# Nanobody substitutions at the VF530 interface

The target is the DNA-binding protein VF530 from an unclassified Pseudoalteromonas, possibly just one domain of it.

Target sequence: MSAKEIYQNNPLQGVKLETILNELVDHFGWEILHAYLQINCFKKNPSILSSLKFLRKTQWAKEKIESFYMYKLLGYPKADDEQFQLPPRDRVVPSHHKARGPANLSLDDAQKLQEKKSKVARRFNSTPDNPWGQ

Starting nanobody, numbered sequentially along the chain: QVQLVESGGGLVQPGGSLRLSCAASGFTLYYYDVYWVRQAPGKGPEWLSHMESMSETAKYTDSVKGRFTISRDNAKNTLYLQMNSLKPDDTAVYYCVAAVFRDGLLEYWGQGTQVTVSS

Predicted complex (target, then binder):
Amino acid sequence: MSAKEIYQNNPLQGVKLETILNELVDHFGWEILHAYLQINCFKKNPSILSSLKFLRKTQWAKEKIESFYMYKLLGYPKADDEQFQLPPRDRVVPSHHKARGPANLSLDDAQKLQEKKSKVARRFNSTPDNPWGQ
Amino acid sequence: QVQLVESGGGLVQPGGSLRLSCAASGFTLYYYDVYWVRQAPGKGPEWLSHMESMSETAKYTDSVKGRFTISRDNAKNTLYLQMNSLKPDDTAVYYCVAAVFRDGLLEYWGQGTQVTVSS
């Protein structure tokens, strides 16, 4: 089996930023997108035009929506550890990975995720008796 | 393979400044939540600052807000903590931590760097 038969074209290849944003907004809406991505221009008076202007200038935000599109809207399996180290558009995608469709997301799910990120001690609660252990 | 290495600690007088560095290798720091944590003698660890993955936004605990600044240089794969107006109470071992939640919590810790603030 050749290397090309083991891998597929990255699903983001050739997909414009405007297309990504429109599809994300159409499916999830601005409120869910802001809750998960923490992009301020998605919160107050959001629009496709204003958001595209920001995204085109802001690499971190661009990568956030690209990742969200691939893994939450299209529903691809998460990248392996090596590919996780690369920008979403640069990742090599196994040919057996399939789009599973949109995740079912809620504001409560977004809040739970942000709580995990904000509290180091909470993440340590899932470890043995020494959460600060070296 | 994966490694975090802190540096820049030392002895400094009250009111002084230090800049801590945390060089990451074997992974791309940008895609991880990153933290500065310190542990003073006889105390538990204290969370100081957090910068989210793929973000320029930083958060601080009240005791260091306005005095300490976290920053990240993605080209150098390095995290920094600029510490100003240092006090004896800031004496501790300082750790950088990189974390991600993928298949459960994955955390990497540096070895720590000693900061001592005394006259």
């Amino acid at each position: 089996m050749s290397a090309k038969e083991i891998y597929q074209n990255n699903p983001l290849q050739g997909v414009k930023l405007e297309t990504i944003l429109n599809e994300l907004v159409d499916h999830f809406g601005w409120e869910i997108l802001h809750a998960y991505l923490q992009i301020n221009c998605f919160k107050k008076n959001p629009s496709i035009l204003s958001s595209l202007k920001f995204l085109r200038k802001t690499q971190w935000a661009k990568e956030k929506i690209e990742s969200f599109y691939m893994y939450k809207l299209l529903g691809y399996p998460k990248a392996d550890d090596e590919q996780f180290q690369l920008p979403p558009r640069d990742r090599v995608v196994p040919s057996h990975h399939k789009a599973r469709g949109p995740a079912n997301l809620s504001l409560d799910d977004a809040q739970k995720l942000q709580e995990k990120k904000s509290k180091v001690a909470r993440r340590f609660n899932s470890t043995p008796d020494n959460p600060w252990g070296q | 393979q994966v490694q975090l290495v802190e540096s820049g600690g030392g002895l400094v007088q009250p009111g002084g400044s230090l800049r801590l560095s945390c060089a990451a290798s074997g992974f791309t720091l940008y895609y991880y939540d990153v933290y500065w944590v310190r542990q003073a003698p006889g105390k538990g660890p204290e969370w100081l600052s957090h910068m989210e993955s793929m973000s320029e936004t930083a958060k601080y605990t009240d005791s260091v807000k306005g005095r300490f600044t976290i920053s990240r240089d993605n080209a150098k794969n390095t995290l920094y903590l600029q510490m100003n107006s240092l006090k004896p109470d800031d004496t501790a071992v300082y750790y950088c931590v990189a974390a991600v939640f993928r298949d459960g919590l994955l955390e990497y810790w540096g070895q720590g760097t000693q900061v001592t603030v005394s006259s």

All structures and effects here are computed predictions, not measurements.

## CDR1 and CDR3 around target Asp81 and Phe84

The first variant is Y31L+L106R. Binder Tyr31, in CDR1, hydrogen-bonds to target Glu63 and rests against Phe84, Gln85 and Leu86, while Leu106 in CDR3 has no steady contact. Together, the substitutions greatly improve predicted affinity.

Leu31 keeps Phe84 and Gln85, and Arg106 forms a salt bridge with target Asp81. The pose also shifts: binder Tyr30 picks up the Glu63 hydrogen bond, and Tyr35 trades a backbone hydrogen bond at target Lys117 for packing against Ala121 and Phe124. The new charge pair plausibly helps, though neither substitution is isolated. This variant becomes the template, the best design so far.

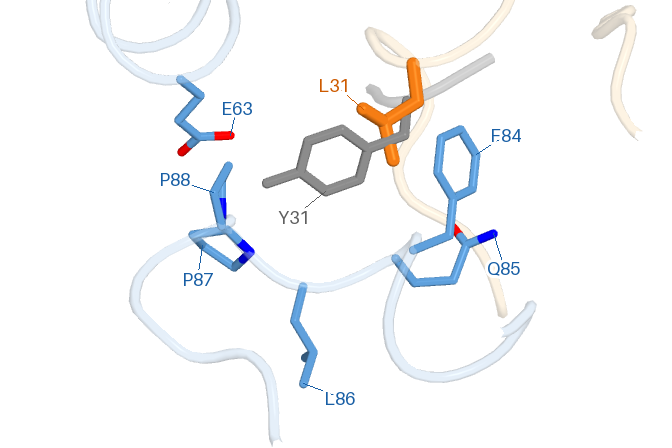
Y31L near target Glu63, Phe84, Gln85 and Leu86, with the old side chain gray, the new one orange and target residues blue. Only one of the repeated predictions is pictured each time, with dashes for its possible hydrogen bonds; the text goes by what most predictions agree on, which may be fewer bonds.

Next is Y35F+R102V+R106S. Binder Tyr35 lies against Ala121 and Phe124. Both CDR3 arginines pair with Asp81, and Arg102 also contacts Phe84 and hydrogen-bonds to the Ala79 backbone. Predicted binding deteriorates sharply versus the template, and no reliable pose emerges. Stripping both positive charges from beside Asp81 is a likely cause, although the lost tyrosine hydroxyl could contribute.

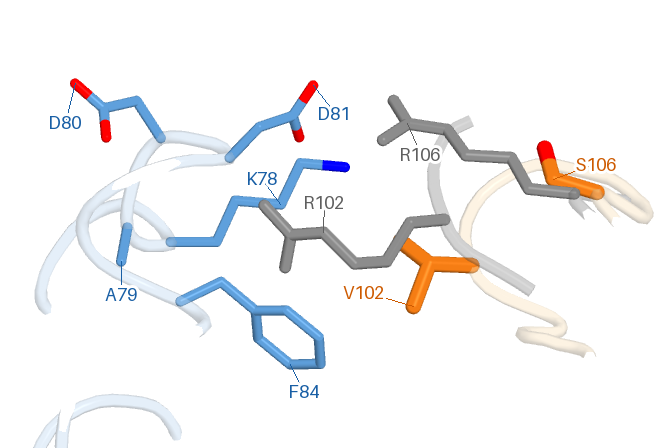
R102V and R106S, overlaid on the earlier pose, near target Ala79, Asp81 and Phe84.

## The patch at target Trp60 and Glu63

In E56D+A58T+A99T, only Glu56 in CDR2 starts with a steady contact, hydrogen-bonding to and leaning on target Trp60. Ala58 and Ala99 have none. Judged against the template, this variant's predicted hold is firmer.

Asp56 keeps both Trp60 interactions, Thr58 still has no steady partner, and Thr99 in CDR3 grazes target Val120 and Phe124. Thr99 may fill a little space, but the contacts don't clearly explain the gain. All three substitutions enter the template.

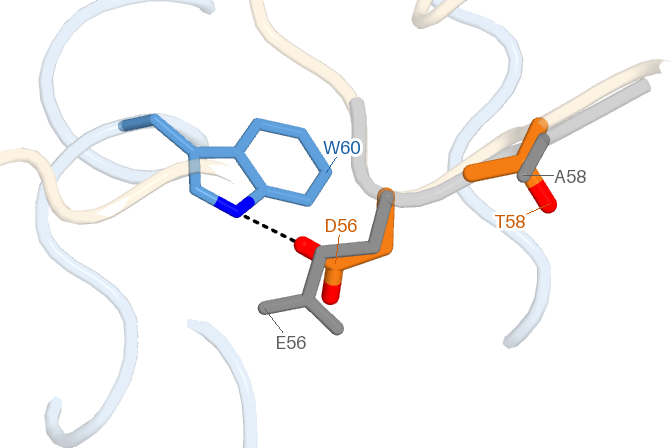
E56D and A58T, shown with target Trp60.

Y30K replaces a CDR1 tyrosine that lies against Trp60 and Glu63 and hydrogen-bonds to the latter. The bottom line is improved predicted binding. Lys30 gives up the ring packing and forms a salt bridge with Glu63, suggesting that a complementary charge is worth more here than aromatic surface. Lys30 joins the template.

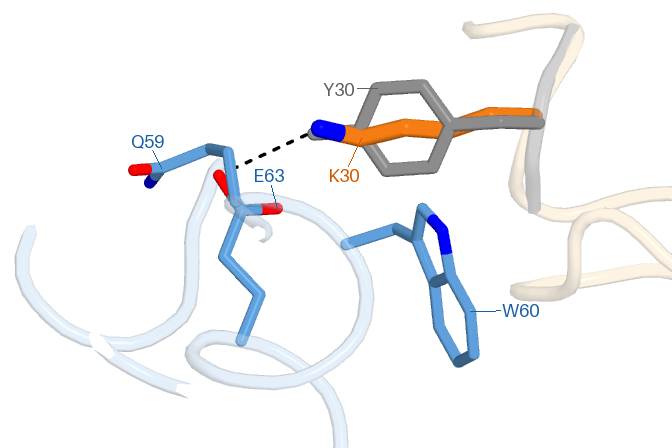
Y30K beside target Gln59, Trp60 and Glu63.

F27V+D56E changes binder Phe27, which only brushes target Gln85, and Asp56, which sits on Trp60. With these substitutions, predicted affinity is essentially preserved. Val27 brushes Gln85 too, and Glu56 keeps the Trp60 interactions, though binder Val97 loses contact with target Phe124. Position 27 seems peripheral, and the template is unchanged.

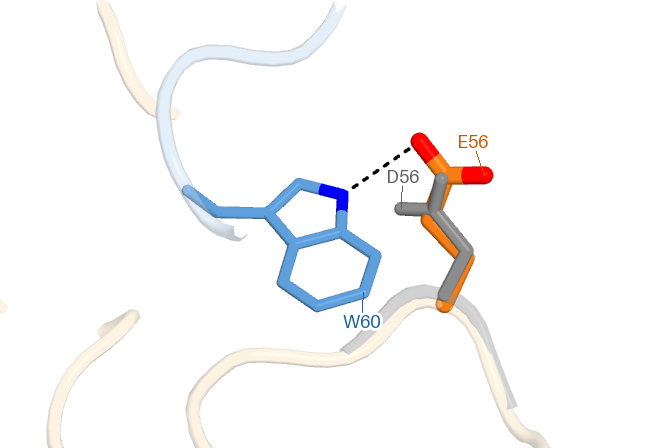
D56E from the F27V+D56E variant, next to target Trp60.

D56E alone tests that same hydrogen bond and packing at Trp60. It leaves predicted affinity about as is. Either acid makes both interactions, so the extra methylene apparently matters little. The earlier gain from E56D+A58T+A99T therefore probably owes more to one or both threonines. The template keeps Asp56.

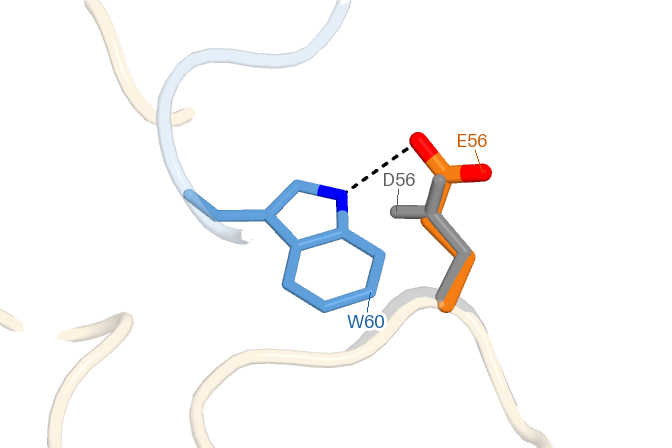
D56E on its own, next to target Trp60.

## From target Lys78 to Phe124

L31T+R106S alters the leucine against Phe84 and Gln85 and one arginine paired with Asp81. Modelled binding falls far below the template's, with no dependable pose. Threonine offers less nonpolar surface, and serine cannot form a salt bridge. Both variants containing R106S fare badly, which points toward Arg106 without isolating it.

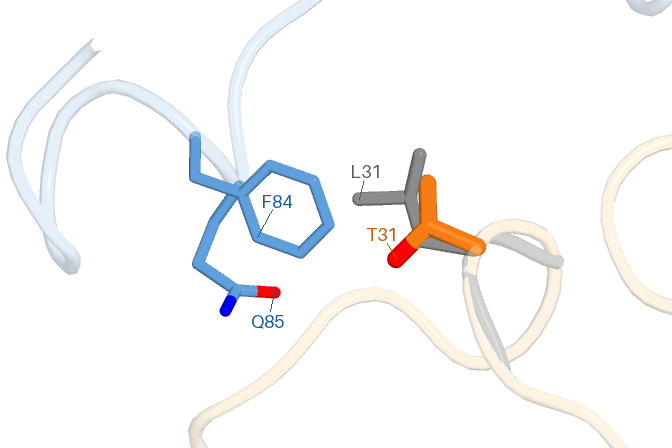
L31T, overlaid on the earlier pose, beside target Phe84 and Gln85.

T99K replaces the threonine that lightly touches Val120 and Phe124. Compared with the template, the predicted hold is much looser, and the complex cannot be placed with confidence. A long, charged side chain probably fits poorly beside these hydrophobic residues.

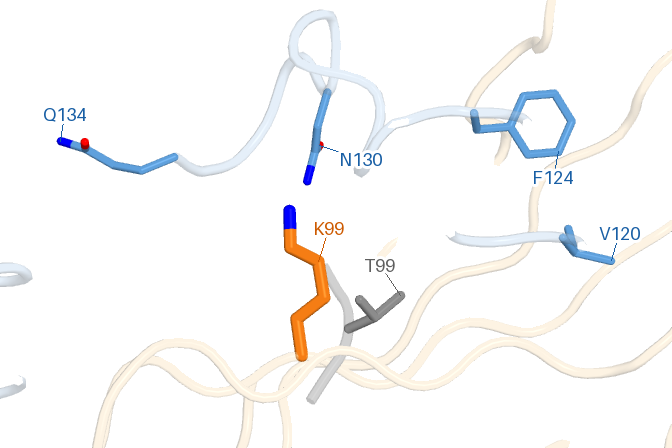
T99K near target Val120 and Phe124.

S53G+D56L+D103Y spans CDR2 and CDR3. Binder Ser53 grazes target Lys64 and Lys117, Asp56 bonds to Trp60, and Asp103 pairs with target Lys78. The net prediction is much poorer binding, without a trustworthy pose. Leucine cannot make the side-chain hydrogen bond, tyrosine removes the charge facing Lys78, and glycine may loosen CDR2. Any of these could be responsible.

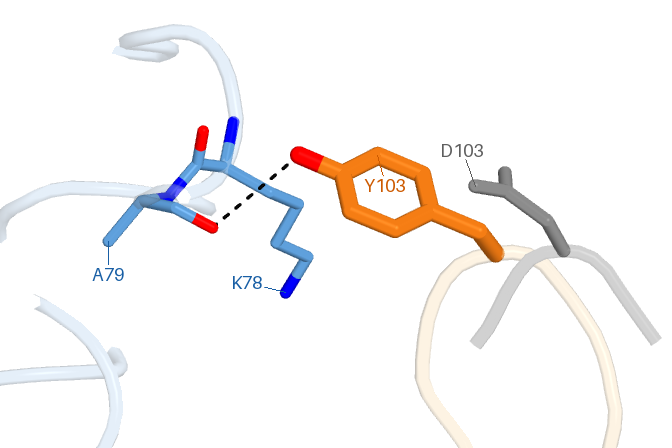
D103Y near target Lys78 and Ala79.

F101H changes a CDR3 ring that lies along target Lys116, Lys117 and Val120. With histidine there, predicted affinity drops steeply and no convincing pose is found. Lysine stems are nonpolar, like valine, so this surface probably suits phenylalanine better than a smaller, more polar ring.

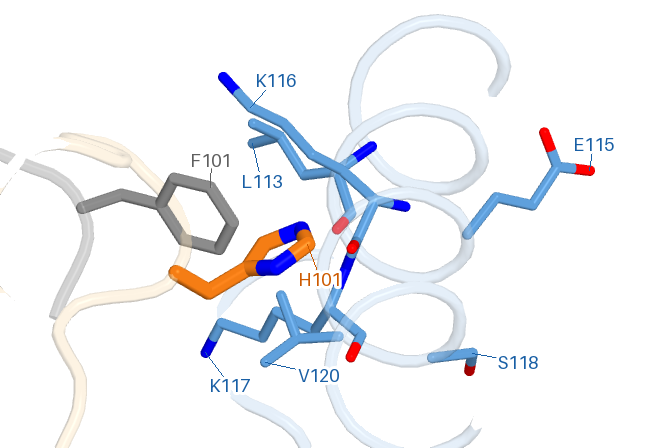
F101H, overlaid on the earlier pose, by target Lys116, Lys117 and Val120.

Y35W enlarges the CDR1 ring that meets Ala121 and Phe124. It leaves predicted affinity roughly unchanged. Trp35 keeps both contacts and adds Val120, and binder Leu105 reaches target Arg123, but binder Val100 loses Phe84. Gains and losses may cancel, and Tyr35 stays in the template.

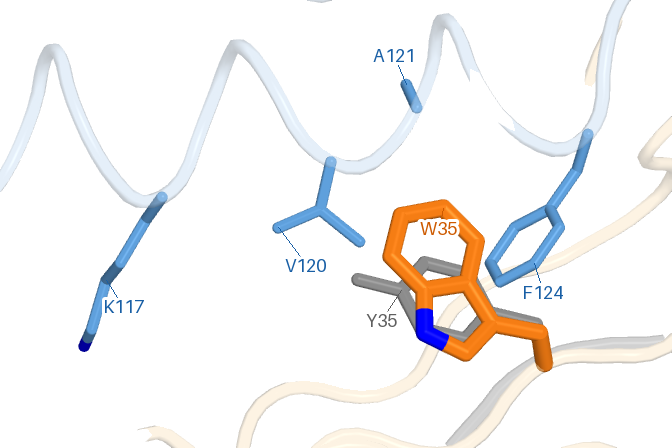
Y35W among target Val120, Ala121 and Phe124.

F101W+L105Y enlarges Phe101, on Lys116, Lys117 and Val120, along with Leu105, also on Val120. Computed binding worsens greatly versus the template. The pose shifts, leaving Trp101 just skimming Lys117 and Tyr105 without a steady partner, while binder Tyr35 and Val97 both lose Phe124. The larger rings may not fit around Val120, though their effects cannot be separated.

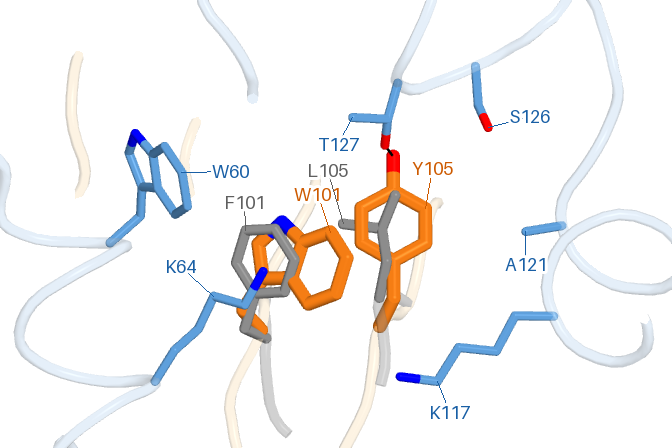
F101W and L105Y, with the old binder overlaid on the new pose, shown with target Trp60, Lys64, Lys117 and Ala121.

## Contacts at target Lys64, Asp81 and Phe84

In M54K+R102F, the original Met54 of CDR2 nestles against Trp60, Glu63 and Lys64, and its backbone hydrogen-bonds to Lys64. Arg102 engages Ala79, Asp81 and Phe84. Relative to the template, the predicted grip is far weaker, and the pose is uncertain. Lys54 would put positive charge near target Lys64, while Phe102 cannot supply arginine's polar interactions. Either could hurt.

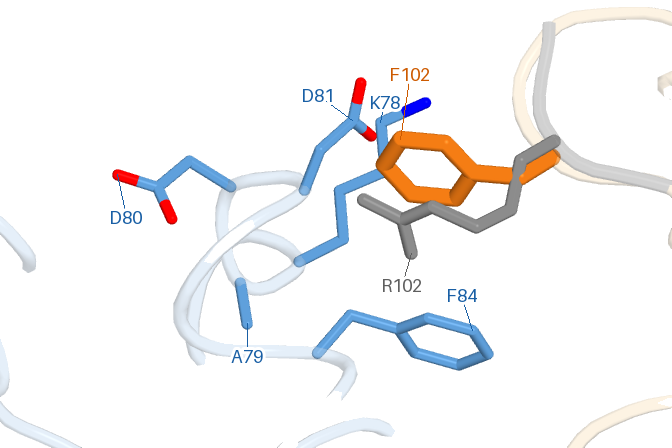
R102F, overlaid on the earlier pose, near target Ala79, Asp81 and Phe84.

L31Y+T99G+R102G affects Leu31 on Phe84 and Gln85, Thr99 near Val120 and Phe124, and Arg102 at Asp81. The upshot is much poorer predicted binding, with no reliable placement. Tyr31 was accommodated in the starting design, so suspicion falls more on the glycines, which remove contacts and may make CDR3 floppy. Every variant lacking Arg102 fares badly, though each carries other substitutions.

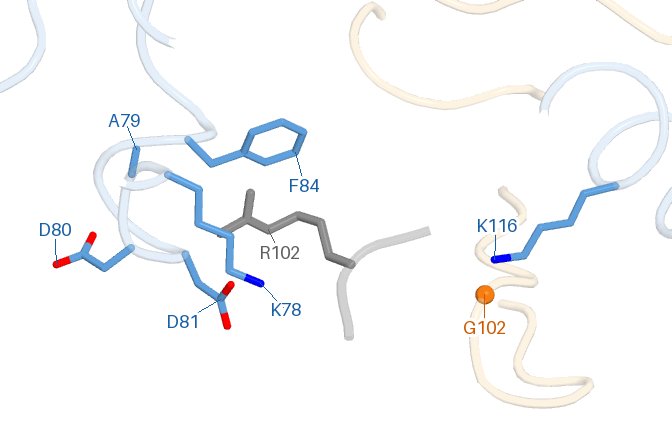
R102G, overlaid on the earlier pose, near target Ala79, Asp81 and Phe84.

L31R+M54F+T99V changes Leu31 on Phe84 and Gln85, Met54 on Trp60, Glu63 and Lys64, and the lightly engaged Thr99. With these substitutions, predicted affinity falls sharply.

Yet the contacts look plentiful. Arg31 pairs with Glu63, hydrogen-bonds to the Phe84 and Gln85 backbone, and rests against those residues and Leu86. Phe54 retains methionine's contacts, and both Val99 and Tyr35 meet Val120. Arg31 also comes close to target Arg91, so repulsion may contribute, but the contacts don't fully explain the loss.

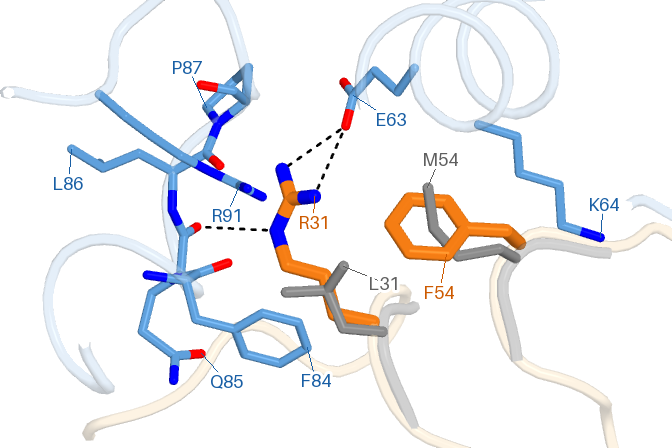
L31R and M54F near target Glu63, Lys64, Phe84, Gln85 and Arg91.

## What this target wants from a binder

The best design is the template carrying Y30K+Y31L+E56D+A58T+A99T+L106R. Its modelled interface is confident, and it is predicted to bind far better than the starting nanobody.

Final sequence: QVQLVESGGGLVQPGGSLRLSCAASGFTLKLYDVYWVRQAPGKGPEWLSHMESMSDTTKYTDSVKGRFTISRDNAKNTLYLQMNSLKPDDTAVYYCVATVFRDGLREYWGQGTQVTVSS

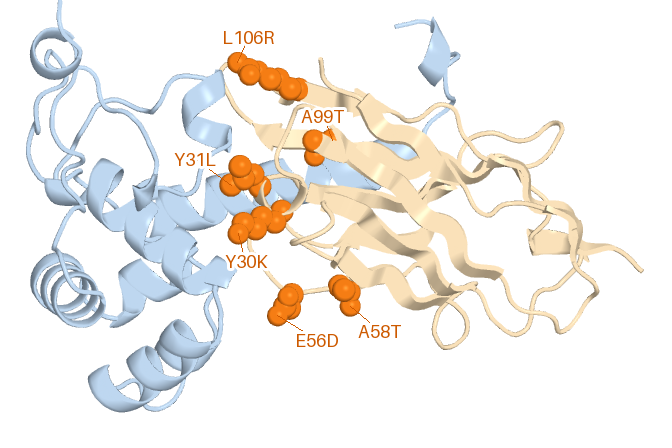
The final complex, with the target pale blue, the binder pale orange and side chains that differ from the start as orange spheres.

The predictions favor complementary charges: binder Lys30 facing target Glu63, Arg102 and Arg106 facing Asp81, and Asp103 facing Lys78. Only Lys30 is supported by a single substitution.

They also favor well-fitted nonpolar side chains: binder Leu31 against Phe84, Met54 along Trp60 and Lys64, and Phe101 and Leu105 around Val120. Position 35 accepts tyrosine or tryptophan against Phe124, position 56 takes either acid beside Trp60, and threonine suits position 99. Binder framework residues contribute too, with Val37, Trp47 and Trp109 on target Phe124, and Tyr95 and Gln111 on Trp132.

The predictions argue against lysine at 99 and histidine at 101. Less conclusively, they also disfavor removing the CDR3 charges, enlarging 101 and 105 together, or placing positive charge near target Arg91.